User: The target is a nucleotidyltransferase family protein from Liquorilactobacillus, possibly one domain of it: MEYKTELIKIAAQETEIKEIFKILWSFNLNEAFLCAGSLRNLVWNHLANRQPNFLRNNLDLIYLNQNQSYEEFLTLQELIKLHYAKYLWNLENVYLNNLSSHQPYGKTITAALKTIPETCNAVGLNLTRQGRFQVIAPFGLADLFNFEIHPTPIFAQDPHKLAFYQQRVAWKEWTQDWKNLKVFNR

The starting design is a 65-residue minibinder: GPGLYKDIIDIPHRLPDGRDVDIVVFVRRDGRFMALVSTLRVEVLAILKRPRPTQRAAMEAVLAM

Computed backbone of the complex, before any changes:
Amino acid sequence: MEYKTELIKIAAQETEIKEIFKILWSFNLNEAFLCAGSLRNLVWNHLANRQPNFLRNNLDLIYLNQNQSYEEFLTLQELIKLHYAKYLWNLENVYLNNLSSHQPYGKTITAALKTIPETCNAVGLNLTRQGRFQVIAPFGLADLFNFEIHPTPIFAQDPHKLAFYQQRVAWKEWTQDWKNLKVFNR
Amino acid sequence: GPGLYKDIIDIPHRLPDGRDVDIVVFVRRDGRFMALVSTLRVEVLAILKRPRPTQRAAMEAVLAM
Repeated sequence: MEYKTELIKIAAQETEIKEIFKILWSFNLNEAFLCAGSLRNLVWNHLANRQPNFLRNNLDLIYLNQNQSYEEFLTLQELIKLHYAKYLWNLENVYLNNLSSHQPYGKTITAALKTIPETCNAVGLNLTRQGRFQVIAPFGLADLFNFEIHPTPIFAQDPHKLAFYQQRVAWKEWTQDWKNLKVFNR
Repeated sequence: GPGLYKDIIDIPHRLPDGRDVDIVVFVRRDGRFMALVSTLRVEVLAILKRPRPTQRAAMEAVLAM
């Protein structure tokens, strides 16, 4: 119910969220989604009564533009970093990633989010020019709001990918930053 | 790395409709040129899809968009 409404309330409180999306609109990135660690940390900081910190970590943003060349993508990234160096912009165009990746994301933002190793990171948030928040969470928001790390189905179903997930969780050591975090090996 | 570009040049320009813009030229380390057009508030109006061999060619191409 309830978790989507809560996520929107958390996001609506943050002036940096509005600033970030206004910048994206000026670059014609109207359907870019804040995702993964950026969105996860927003929620976990709120739940832990900590201030959000968009300046210390990558700002993870994913979008789909089938008409963007790789050179156009690089030039856009350079311009945004030049003028808005405050944020650690990590932009990704699903279309261009699919052309160059061993493991393509699929043809939609939802499909791309499903390729993320953890369900709590498989979440995305957009703010439209009309001021409406849009949420994509292919596996729901419960794991995120309950401080749980679970593998996504892609990573749970394949023994090699499950081993990768397990190594990644051990290496990331998220429990150092989040005392209430519950990590599931499968 | 140290970046794809060795220089970025802002060139003031007035569009035929009277708007003041910047032509932003990206000088690549490989000797080619990318360009975009933005408003003075950094609203991107056009970006080239591929680099050009000279600054003049990049500017002409982006303005033609």

Where do they meet?

Reply: The binder's strands and loops cover a helical stretch of the target from E71 to H83, along with target S26, F27, N28, N67 and S69. All structures and binding outcomes here are computed, not measured.

User: Binder D10, in the first strand, has no steady target contact. Does D10E favour or disfavour binding?

Reply: It favours predicted binding and enters the running best. E10 hydrogen-bonds to target H83, probably because the extra methylene brings its carboxylate within reach. Binder V24 and V42 also gain contact with target L79.

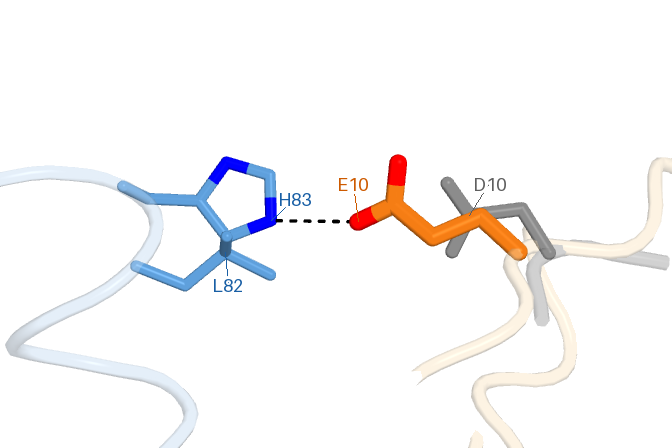
D10E beside target L82 and H83, with the old side chain gray, the new one orange and target residues blue. Each close-up shows one of several predicted models, with close polar atoms joined by dashes; the description keeps to bonds found in a majority of the models.

User: Binder loop residue E43 touches target S26, and I47, in the fourth strand, meets target E72 and T75. Describe the consequence of E43Y+I47F.

Reply: Decline, and a large one, in predicted binding. No reliable bound arrangement emerges, so both edits are dropped. An aromatic ring may crowd the interface, but either edit could be responsible.

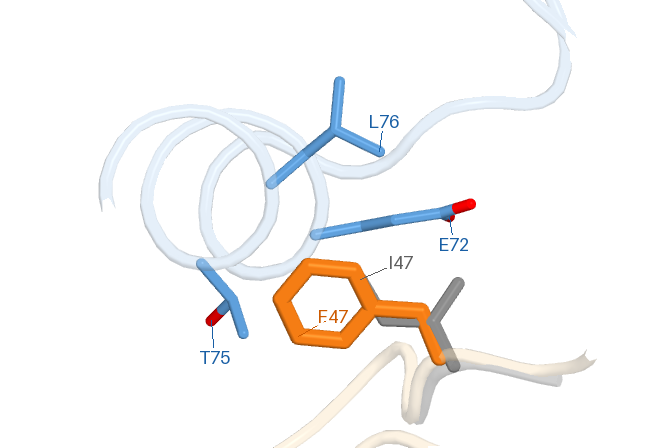
I47F overlaid on the earlier pose, with target E72, T75 and L76.

User: Explain what V44T does to binding.

Reply: Binder V44 sits in a loop against target F27, and its backbone hydrogen-bonds to target S26 and N28. The edit severely impairs predicted binding, leaving the binder's placement uncertain. Threonine is nearly valine's shape, so the likely problem is a hydroxyl where a methyl suits the nonpolar surroundings. V44 stays.

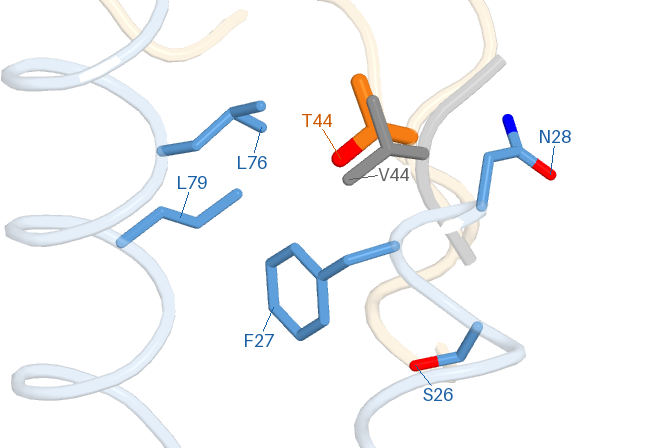
V44T with target S26, F27, N28, L76 and L79.

User: What would you expect from Y5Q?

Reply: Binder loop residue Y5 lies against target T75 and E78 and hydrogen-bonds to T75. Expect much weaker binding. The mutant has no dependable docked position, and is set aside. Glutamine can still form hydrogen bonds, which suggests that the missing feature is the ring's broad surface.

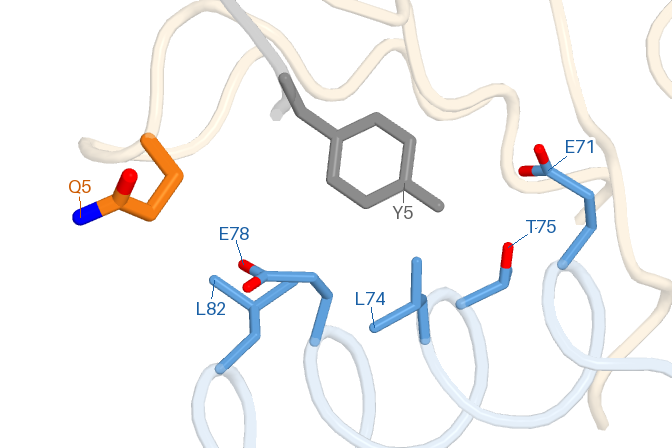
Y5Q overlaid on the earlier pose, with target L74, T75 and E78 among the residues shown.

User: Does R41E favour or disfavour binding?

Reply: Binder R41, in a loop, only grazes target Y84. The edit favours binding in the prediction and joins the running best. E41 still just brushes Y84, and binder V24 loses target L79, so the contacts do not explain the gain.

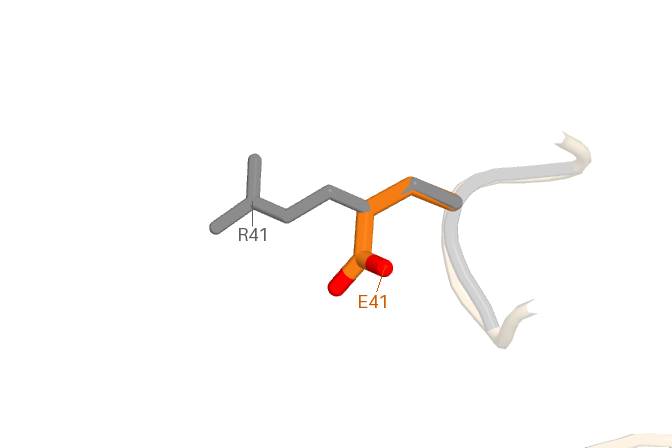
R41E, with no target residue close enough to be drawn.

User: Binder M34, in the third strand, touches target E71 and T75, while loop residue V42 nestles against target F27, L79 and H83. A verdict on M34F+V42A?

Reply: Decline. The predicted loss is large, with no trustworthy complex, and neither edit is kept. Alanine may leave a gap, or the rigid phenylalanine may not fit where flexible methionine does. This mutant cannot separate the two.

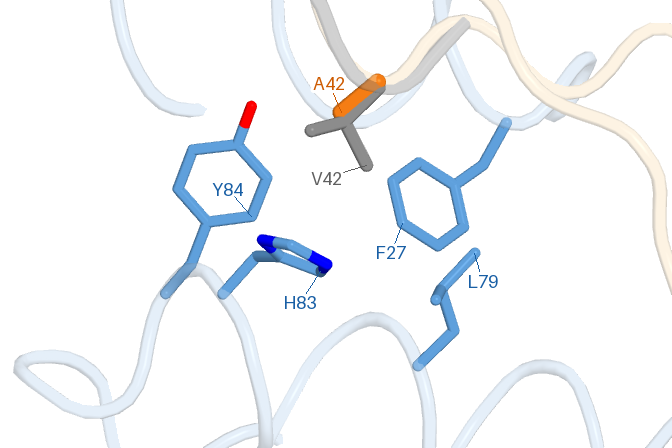
V42A overlaid on the earlier pose, with target F27, L79, H83 and Y84.

User: Explain what L36K+L48V does.

Reply: Binder L36, in the third strand, rests on target L79, while loop residue L48 hardly reaches target E72. The pair greatly impairs modelled binding and is discarded. No convincing placement remains. Burying lysine's charge against a leucine is a plausible cause, though L48V may contribute.

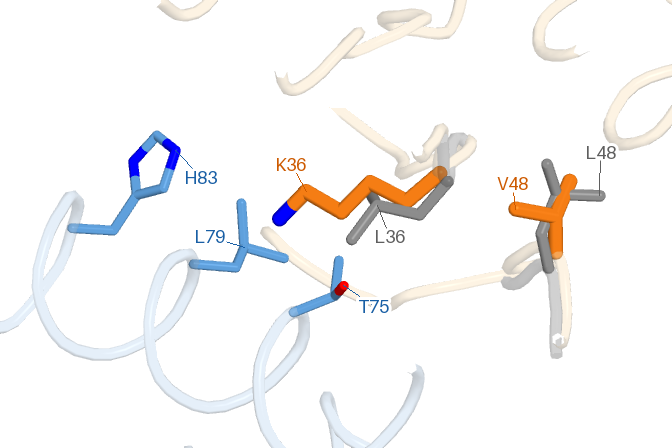
L36K+L48V overlaid on the earlier pose, with target T75, L79 and H83.

User: What would you expect if Y5W+E10D were applied?

Reply: Binder Y5 contacts target T75 and E78, and binder E10 hydrogen-bonds to target H83. Expect roughly unchanged binding, so the running best stands. W5 covers target L74, T75 and E78, hydrogen-bonding to E78, which binder I8 now touches too. D10 loses the H83 bond, while binder V42 and E43 lose target L79 and S26, respectively. A useful larger ring may be offsetting the return to aspartate.

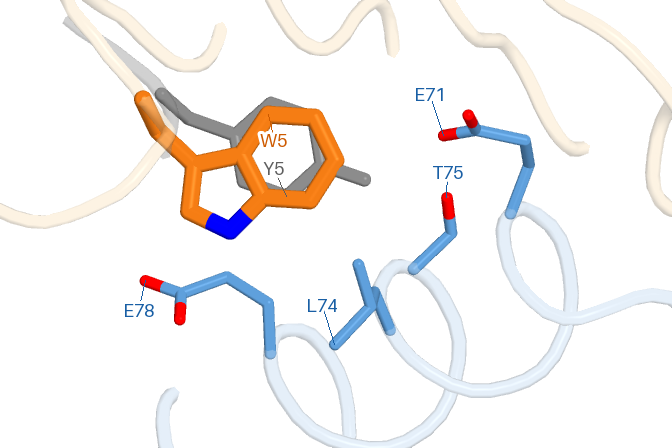
Y5W with target E71, L74, T75 and E78.

User: Comment on whether Y5F favours or disfavours binding.

Reply: Binder Y5 hydrogen-bonds to target T75 and leans on T75 and E78. The edit favours computed binding and is carried forward. F5 gives up the hydrogen bond but touches target L74 as well as T75 and E78. A wholly nonpolar ring seems to suit this surface, where even threonine and glutamate offer carbon atoms to lie against.

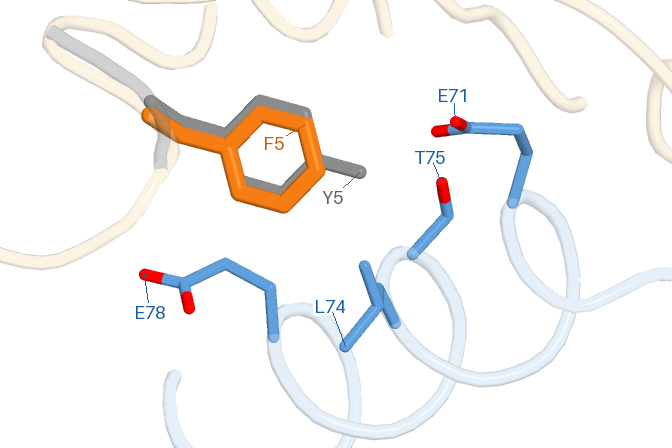
Y5F with target E71, L74, T75 and E78.

User: Binder F26, in the second strand, spans target T75, E78 and L79. Sum up F26L.

Reply: Decline, predicted to be steep, so F26 stays. L26 keeps T75 and L79 but misses E78. Binder F5 also loses target L74, binder E10 its bond to target H83, and binder V42 its contact with target F27. A new salt bridge from binder E43 to target R129 does not compensate. The ring probably helps seat the surrounding interface.

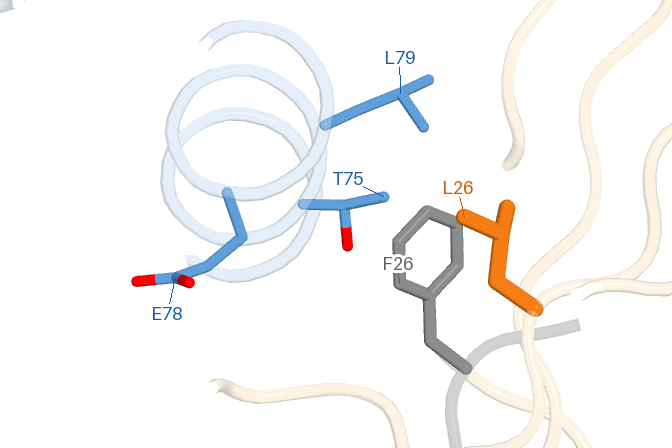
F26L with target T75, E78 and L79.

User: What does V44Q do to binding?

Reply: Binder V44 now touches target F27 and L76, alongside its backbone bonds to target S26 and N28. The edit sharply impairs predicted binding and is dropped. Q44 retains only the backbone bond to S26, and binder I47 also loses L76. As with threonine, a polar side chain appears ill suited to this hydrophobic patch.

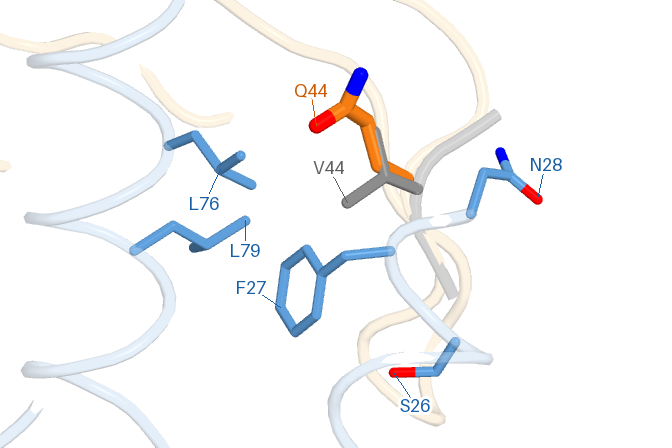
V44Q with target S26, F27, N28, L76 and L79.

User: What should I expect from F5Y+V42R?

Reply: Binder F5 covers target L74, T75 and E78, and binder V42 meets target F27, L79 and H83. Weaker binding is expected, so the running best is unchanged. Y5 regains the T75 hydrogen bond but loses L74. R42 touches H83 and bonds to its backbone, abandoning F27 and L79, while binder V44 and I47 lose target L76. The new hydrogen bonds apparently fail to repay the lost nonpolar contact, though neither edit is isolated here.

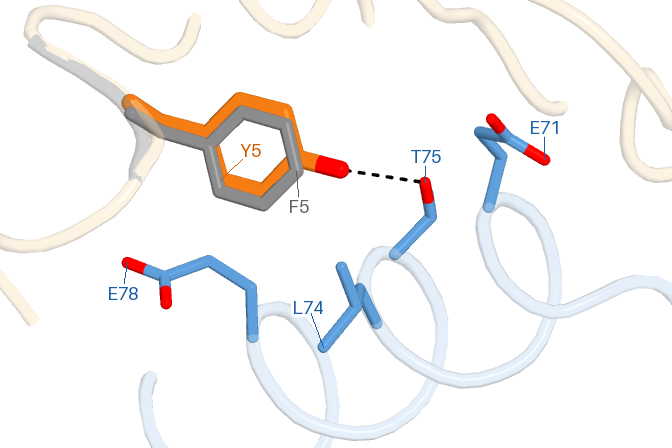
F5Y with target E71, L74, T75 and E78.

User: Does P51R favour or disfavour binding?

Reply: Binder P51, in a loop, rests against target E71. The edit strongly disfavours predicted binding and is not kept. The binder adopts a different pose, in which R51 finds no steady partner despite the acidic residues at the site. Proline's rigidity may hold this loop in a useful shape.

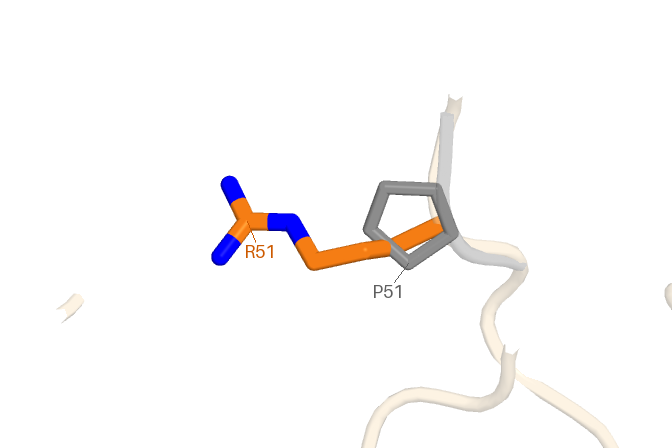
P51R with the old binder overlaid on the new pose and no target residue close enough to be drawn.

User: Binder V42 contacts target F27, L79 and H83. What is your word for V42N?

Reply: Decline, according to the prediction, so V42 stays. N42 only skims target S26, H83 and Y84, and binder V44 and I47 again lose target L76. Together with the alanine and arginine mutants, this suggests that the position needs enough nonpolar bulk to seat its loop.

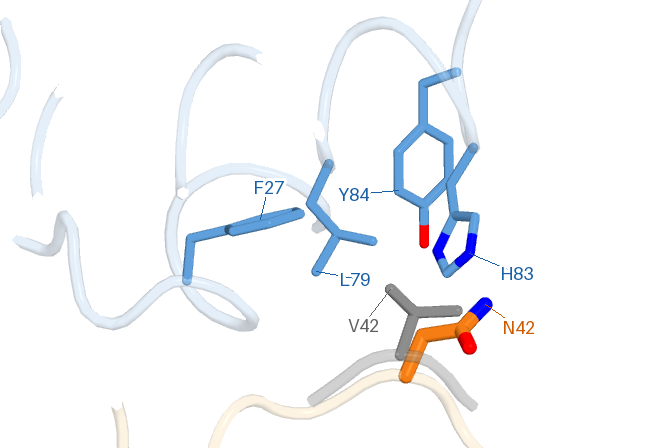
V42N with target F27, L79, H83 and Y84.

User: Explain the effect of L4I+I8V.

Reply: Binder loop residue L4 touches target L74, and I8, in the first strand, touches target E78 and L82. The pair enhances predicted binding, and both edits enter the running best. I4 keeps L74, while V8 keeps only L82. These contacts offer no clear explanation, and neither edit can take the credit alone.

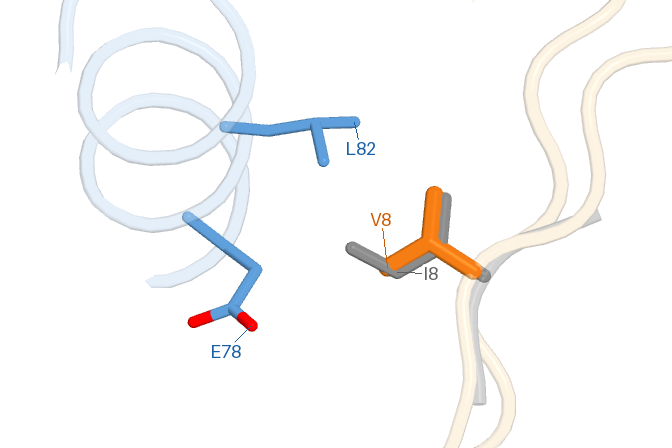
I8V with target E78 and L82.

User: What would you expect with F5E+E43Q?

Reply: Binder F5 lies across target L74, T75 and E78, and binder E43 touches target S26. Expect far weaker binding, so neither edit is retained. The pose shifts, E5 has no stable contact, and Q43 scarcely reaches S26. Binder I4, V8 and E10 lose target L74, L82 and H83, respectively. Replacing the ring with a negative charge near target E78 may loosen that whole edge, although E43Q could share the blame.

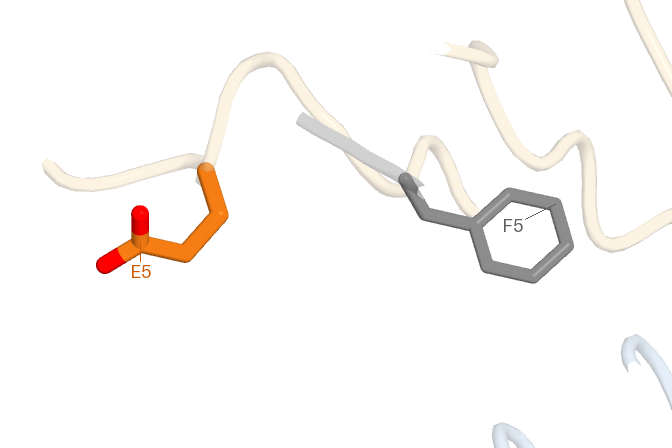
F5E with the old binder overlaid on the new pose and no target residue close enough to be drawn.

User: Does F5Y alone favour or disfavour binding?

Reply: Binder F5 still covers target L74, T75 and E78. The edit disfavours modelled binding, so F5 stays. Y5 keeps those contacts and adds a hydrogen bond to T75, but binder V8 loses target L82. Accommodating the hydroxyl may cost more than its bond returns, consistent with the earlier gain from Y5F.

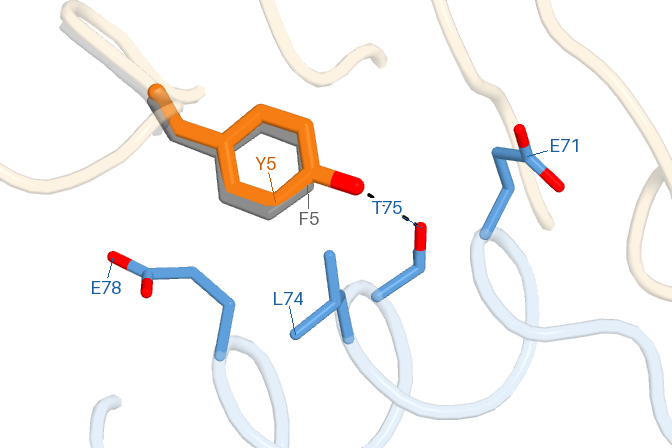
F5Y with target E71, L74, T75 and E78.

User: Binder L36 sits against target L79. Describe L36F.

Reply: Decline, a large predicted one, leaving no reliable bound structure. L36 stays. Phenylalanine is hydrophobic too, so size and shape probably matter here as well as nonpolar character.

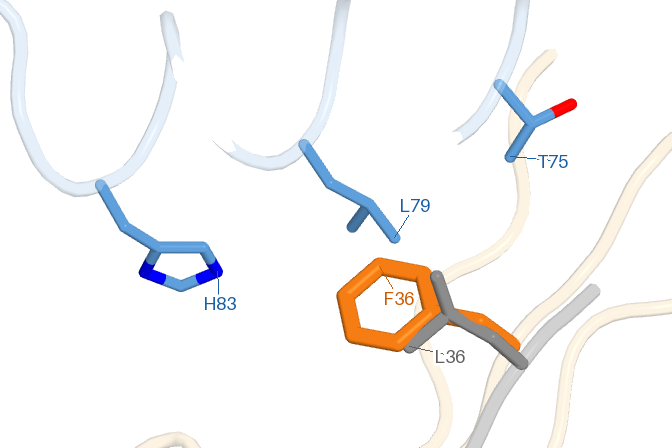
L36F with target T75, L79 and H83.

User: Which design is best overall?

Reply: The design carrying L4I+Y5F+I8V+D10E+R41E has a confidently modelled interface and is predicted to bind far better than the start: GPGIFKDVIEIPHRLPDGRDVDIVVFVRRDGRFMALVSTLEVEVLAILKRPRPTQRAAMEAVLAM

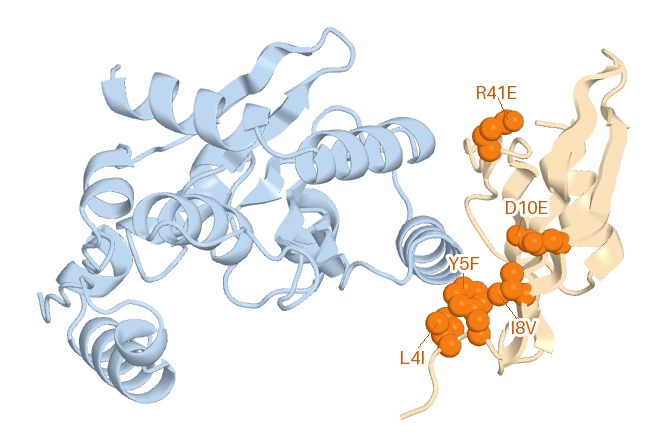
The final complex, with the target pale blue, the binder pale orange and side chains that differ from the start as orange spheres.

User: What does this target want from a binder?

Reply: The predictions favour a closely fitted nonpolar face along the target helix. On the binder, that means phenylalanine at 5 over target L74, T75 and E78, phenylalanine at 26 over target T75, E78 and L79, and leucine at 36 against L79. Binder valines 42 and 44 suit the patch around target F27. Binder I4 and V8 are favoured as a pair, P51 is worth keeping, and M34 and I47 extend the face, though their individual importance is unresolved.

Around the rim, the predictions favour glutamate at binder position 10, reaching target H83, and at 41, for unclear reasons. The best design also has salt bridges from binder R28 to target E71 and from binder K49 to target E72, plus backbone hydrogen bonds from binder V44 to target S26 and N28.

They argue against polar side chains at binder 42 or 44, removing the rings at 5 or 26, a bulky ring at 36, and trading nonpolar fit for an extra hydrogen bond.